# Editing a minibinder against a helical surface of Cas8c/Csd1

The binder covers a mostly helical surface of Cas8c/Csd1, a type I-C CRISPR-associated protein from Prevotellaceae. Aliphatic and aromatic side chains surround a glycine on this surface, with polar and charged residues close by. Every structure and binding outcome described here is a computational prediction, not a measurement.

Target sequence: MNKKIKIMLDESNTNQGYLCGRLFAVLDRIQELAKEKSSIHERYMNAASATPASVFPTILNLSSHHMEKLEGKKNIYEKIKQEIIDKIPAAGFPAHLDLLDQGRFFIGYYHQRQDFFTKKEKENKK

Starting minibinder, 65 residues: MKLMSDKEFEKFQKKLSKYPEFSFLLKLIMKFQKRFSKGKKDSSKEDKEVFKELIKELFEMIKEL

Predicted structure:
């Protein structure tokens, strides 16, 4: 009986893999809310987890277009996005993640995705 | 040193094959498992902690499916 176990988002974590994973989840969620047919996670997740610098400029640009469709939720997701980006070095995204940080990417992705579906999404719905 | 039996891995692989977005997770777990089997010195405490967390996340996702 362990269906009650929940993974809590680590908002203070500054590991670059974890942060990139969180950011990826935000951008993927924005696309979902914009009701786009293609899924960022299906197309870009493997590359984003290994070579973030080569992928994130593209999906950030896509997300800026999707953001305009969110209307009432735009400010919430923009704030979360900016909080994550503020913790990424000004030099930009890592060119490569080693195996350990690729693992942390997925953990950050999953933690951030679960956070959307526990409190914020349900409470903000109405 | 094996962190997951072949039967357990095959079970997860079949269940997650319906979800292409998780194929990365399976490949990543295989890389960690292979690393633990061969070059044990480089399978540091950090590698083990990340691997355990990934397995935990995998189990949680399977329960939700």

On the binder's helix 2, Phe24 and Leu25 meet target Phe106, while Lys31, Phe32 and Arg35 gather around target Leu99. On helix 3, Val50 and Leu54 lie over target Gly103, and Glu57 and Met61 reach target Tyr110. Each design is made from the best one so far, called the baseline, and compared with it.

## L25K, F32M and K63N

Predicted affinity after L25K, F32M and K63N is greatly reduced. In the baseline, binder Leu25 contacts target Phe106, binder Phe32 covers target Leu99 and Leu100, and binder Lys63 grazes target Asn2. The variant has no reliable placement on the target. Putting a charge against the aromatic ring of Phe106 is a plausible cause, although the edits are not tested separately.

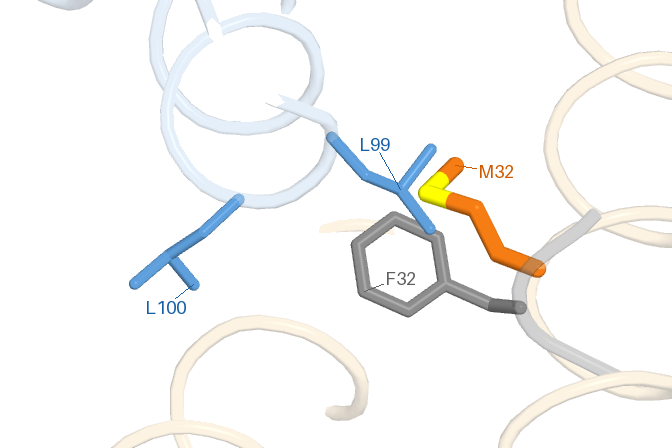
F32M beside target Leu99 and Leu100, overlaid on the baseline pose, with the old side chain gray, the new one orange and target residues blue. Throughout, dashed lines are the polar contacts of just the one model drawn; the discussion ignores those that don't recur across predictions.

## E21W, L54H and K63Y

According to the model, combining E21W, L54H and K63Y likely diminishes binding severely. Beforehand, binder Glu21 contacts target His41, and binder Leu54 sits against target Gly103, Phe106 and Ile107. The new contacts are uncertain, but a polar histidine may suit that nonpolar patch poorly, and tryptophan may be too bulky at position 21.

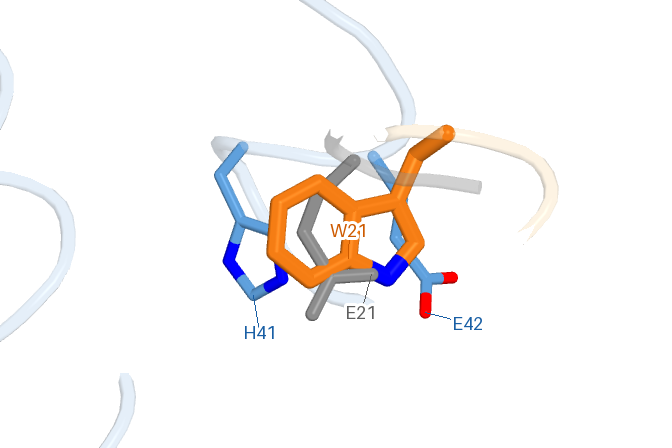
E21W overlaid on the baseline pose, near target His41 and Glu42.

## L25F, K56E and K63E

Together, L25F, K56E and K63E keep predicted affinity near the baseline. Binder Phe25 contacts target Phe106 as leucine does, suggesting that either hydrophobic side chain can serve, and binder Phe32 gains contact with target Gly103. The new glutamates only brush target Ile5 and Lys3. The edits are not kept.

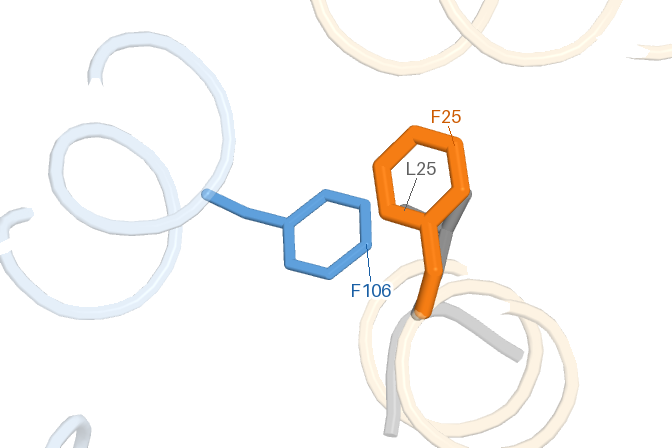
L25F beside target Phe106.

## F24T, L25Y, E46F and K63H

With F24T, L25Y, E46F and K63H, modelled recognition of the target is far poorer than in the baseline. Binder Phe24 originally spans target Asn46, Ser49 and Phe106, and binder Glu46 lies against target Leu100. No dependable bound arrangement emerges. A small threonine at 24 and an added hydroxyl at 25 may weaken the nonpolar cover over target Phe106.

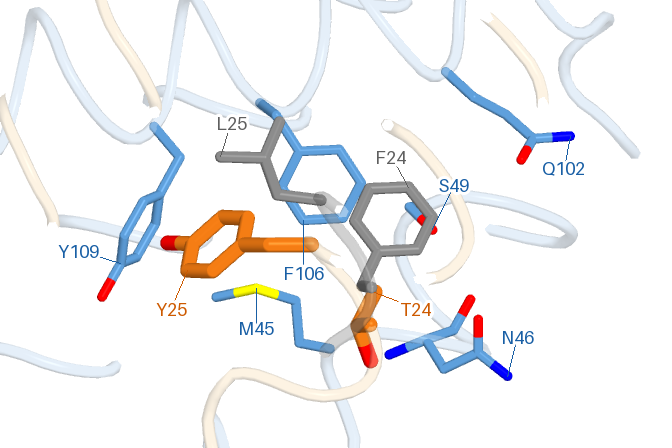
F24T and L25Y with nearby target residues, including Asn46, Ser49 and Phe106.

## F32H, E53R and L54P

Computed affinity after F32H, E53R and L54P is sharply reduced. The edits replace the binder's ring on target Leu99 and Leu100 and two side chains touching target Ile107, and the model cannot place the result with confidence. Proline lacks the backbone amide hydrogen that a helix relies on, so it may distort helix 3 within the interface.

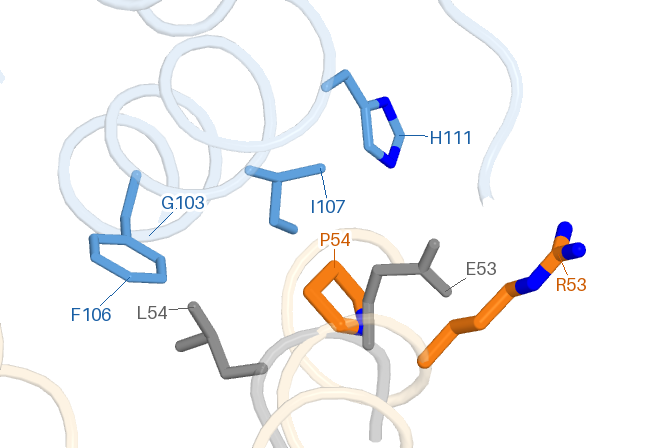
L54P and E53R overlaid on the baseline pose, with target Gly103, Phe106, Ile107 and His111.

## D47A, V50D and K63L

The model indicates that D47A, V50D and K63L likely weaken binding greatly. Binder Asp47 and Lys63 are peripheral in the baseline, whereas binder Val50 rests on target Leu100, Gly103 and Arg104. The variant's position is unresolved. The cost of removing water from an aspartate at position 50 may outweigh any attraction to the target's arginine.

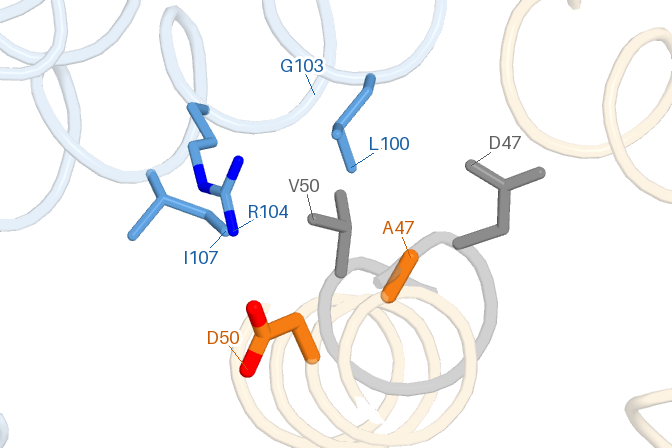
V50D and D47A overlaid on the baseline pose, with target Leu100, Gly103, Arg104 and Ile107.

## F32W, E60L and M61I

Relative to the baseline, F32W, E60L and M61I lower predicted affinity. Binder Phe32 originally meets target Leu99 and Leu100, while binder Glu60 and Met61 meet target Ile5 and Tyr110, respectively. A larger ring or a β-branched isoleucine might fit poorly, but without a trustworthy complex the cause stays open. The starting design remains the baseline.

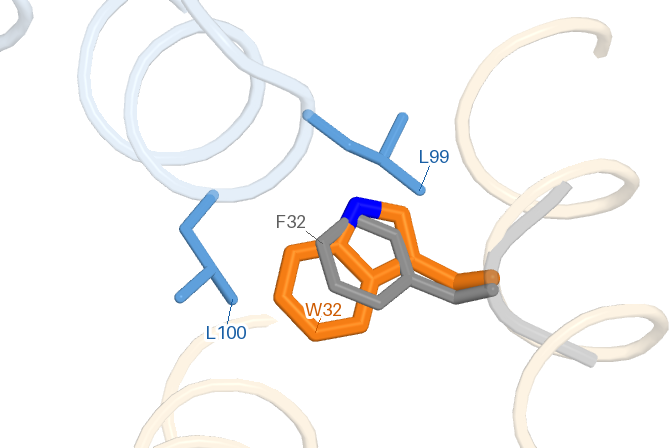
F32W beside target Leu99 and Leu100.

## F24L and M61Q

In the F24L and M61Q variant, predicted recognition of the target is greatly improved. Binder Leu24 retains target Asn46 and Phe106 and trades Ser49 for Met45, while binder Gln61 keeps the contact with target Tyr110.

Elsewhere, binder Glu46 forms a salt bridge with target Arg104, and binder Leu25 and Phe32 reach target Tyr110 and Gly103, respectively. Binder Val50 loses target Arg104, and binder Leu54 loses target Phe106. Leucine may nest better beside the target's methionine and let the helices settle, although glutamine could also contribute. Both edits enter the baseline.

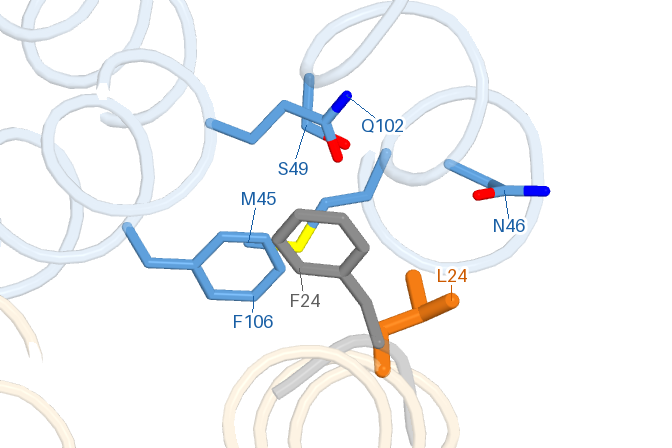
F24L among target Met45, Asn46, Ser49, Gln102 and Phe106.

## L24A, F32I and R35K

Expected affinity after L24A, F32I and R35K is much reduced. Binder Ala24 keeps target Phe106 but no longer reaches Met45 or Asn46. Binder Ile32 retains target Leu99 and exchanges Gly103 for Leu100, while binder Lys35 only skims Leu99. Contacts gained elsewhere do not compensate, possibly because the shorter side chains at 24 and 35 leave gaps.

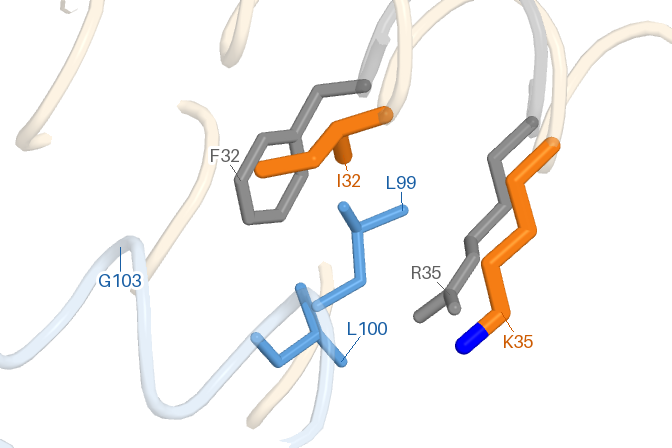
F32I and R35K near target Leu99, Leu100 and Gly103.

## P20V and L28M

By the model's account, P20V and L28M likely diminish binding severely. In the baseline, binder Pro20 touches target Glu42, and binder Leu28 lies against target Gln102 and Phe106. The variant finds no convincing position. Proline may shape the start of helix 2, and leucine may fit more snugly than flexible methionine, but neither effect is isolated.

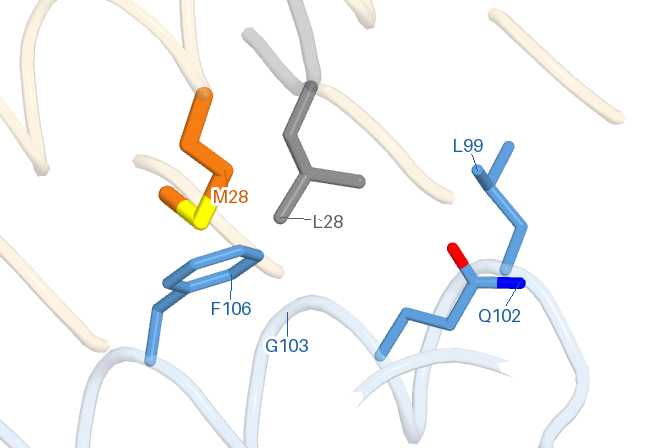
L28M near target Leu99, Gln102, Gly103 and Phe106.

## F22L, F32V and E57F

Against the baseline, F22L, F32V and E57F lower computed affinity by a wide margin. Binder residue 22 largely withdraws from target Tyr110, while residue 57 stays on it. Binder Val32 touches target Leu99 and Leu100 but loses Gly103.

Binder Asp47 gains a salt bridge to target Arg104, yet binder Leu25 loses target Tyr110, and binder Glu46 and Val50 lose target Leu100. A rigid ring at 57 and a small side chain at 32 may shift how the helices sit.

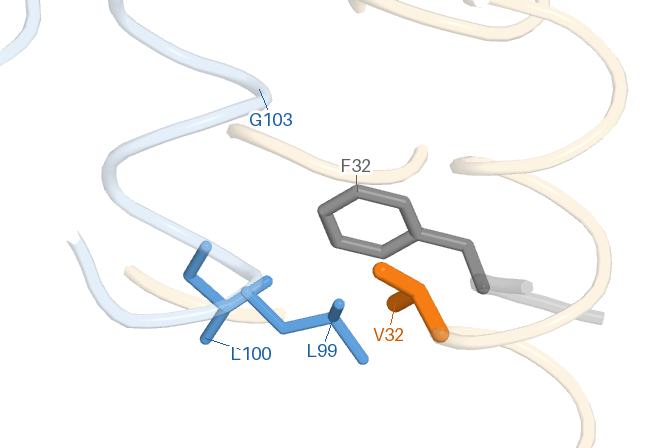
F32V near target Leu99, Leu100 and Gly103.

## E46D and E53T

In the E46D and E53T variant, modelled recognition is poorer than in the baseline. Binder Asp46 preserves the contact with target Leu100 and the salt bridge to Arg104. Binder Thr53 stays on target Ile107 but lacks the hydrogen bond that the baseline's glutamate makes to target His111. Shortening either side chain could matter, and the contacts do not settle which.

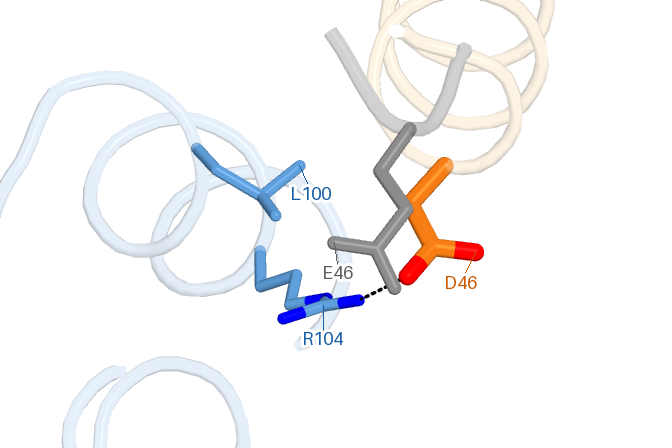
E46D beside target Leu100 and Arg104.

## F22L, K27R and E57I

Predicted affinity after F22L, K27R and E57I is improved. Binder Ile57 keeps target Tyr110 and adds Ile107, plausibly matching these hydrophobic neighbours better than glutamate does. Binder Leu22 maintains contact with target Tyr110 here, and binder position 27 makes no stable contact before or after. Because F22L also occurs in a much poorer design, the accompanying edits appear to matter. All three are carried forward.

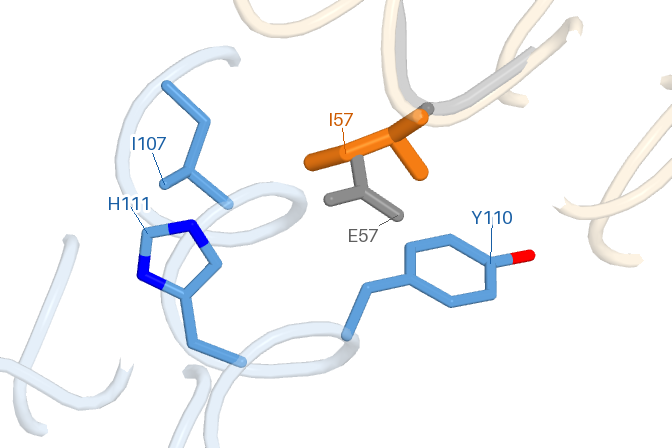
E57I near target Ile107, Tyr110 and His111.

## E53V and L54M

The model suggests that E53V and L54M likely have little effect on binding. Both binder positions stay on target Ile107, and Met54 still covers target Gly103. The hydrogen bond to target His111 disappears, so it seems dispensable in this setting, although contacts gained and lost elsewhere may mask a cost. The baseline is unchanged.

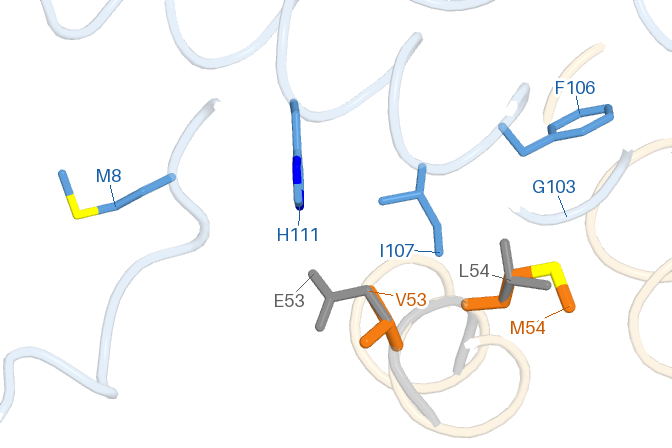
L54M and E53V with nearby target residues, including Gly103, Ile107 and His111.

## F32D and D47E

Compared with the baseline, F32D and D47E lower expected affinity. Where binder Phe32 covers target Leu99, Leu100 and Gly103, aspartate only grazes Leu99. Binder position 47 remains marginal to target Leu100. Replacing hydrophobic cover with a charge is the likelier cause, even though binder Leu28 and Phe51 now reach target Leu99.

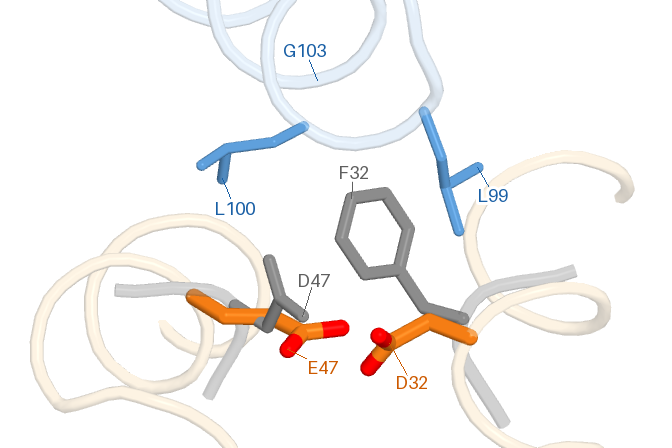
F32D and D47E near target Leu99, Leu100 and Gly103.

## E21T, K31R, F32M and D47S

With E21T, K31R, F32M and D47S, predicted recognition improves over the baseline. Binder position 21 moves from target His41 to Met45. Binder Arg31 keeps target Leu99 and adds a hydrogen bond to Gln102, an interaction well suited to its guanidinium group. Binder Met32 retains only target Leu99, and binder Ser47 stays peripheral. The new contacts may outweigh the reduced cover at 32, and all four edits are kept.

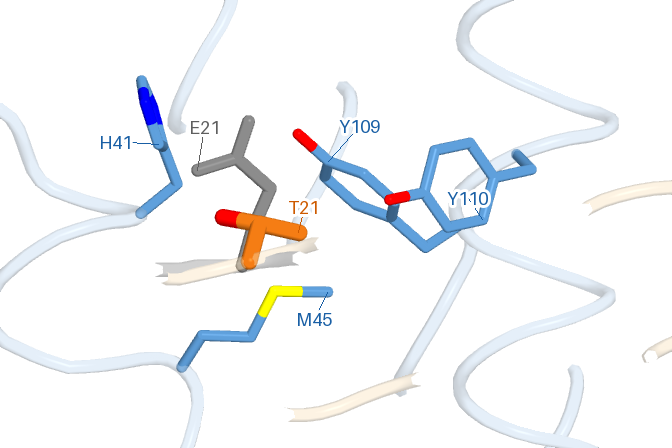
E21T near target His41, Met45, Tyr109 and Tyr110.

## K18N and T21V

Computed affinity after K18N and T21V is essentially unchanged. Binder position 18, in a loop, makes no lasting contact in either form. Binder Val21 keeps target Met45 and adds His41 and Tyr110, so the contacts do not explain the absence of a gain. The edits are not kept.

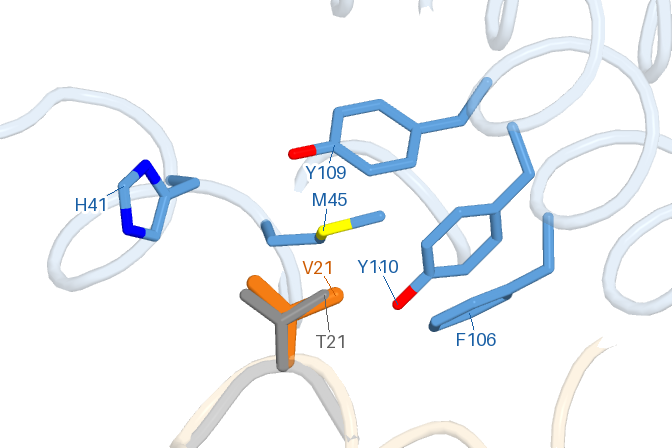
T21V among target His41, Met45, Phe106, Tyr109 and Tyr110.

## Combined edits: E21T, F22L, F24L, K27R, K31R, F32M, D47S, E57I and M61Q

The best design carries these nine edits. It is predicted to bind far better than the starting design, and its interface is modelled with confidence.

Final sequence: MKLMSDKEFEKFQKKLSKYPTLSLLLRLIMRMQKRFSKGKKDSSKESKEVFKELIKILFEQIKEL

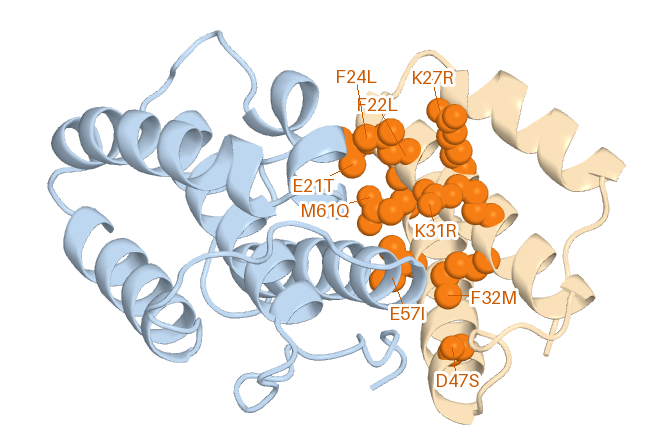
The whole final complex, with the target pale blue, the binder pale orange and side chains that differ from the start as orange spheres.

## What the predictions favor on this surface

The predictions favor medium-sized hydrophobic side chains at the centre of the interface. Binder Leu24, Leu25 and Leu28 surround target Phe106, while binder Val50, Leu54 and Ile57 follow the target helix from Leu100 through Gly103 and Ile107 to Tyr110. Phenylalanine at 25 and methionine at 54 appear tolerated.

Around this centre, the favored design mostly uses long side chains that can both pack and form polar bonds. Binder Arg31, Met32 and Arg35 flank target Leu99, with Arg31 also bonding to target Gln102. Binder Glu46 pairs with target Arg104, and binder Glu53 makes an apparently optional bond to target His111. Neutral residues suit the edges, where binder Thr21 meets target Met45 and binder Gln61 meets target Tyr110.

The predictions disfavor designs with a charge at binder position 25, 32 or 50, a small residue at 24, or histidine or proline at 54. Added bulk is no reliable remedy, since designs with tryptophan at 21 or 32, or phenylalanine at 57, are also predicted to bind less well. Every design combines several edits, so these preferences at single positions remain inferences.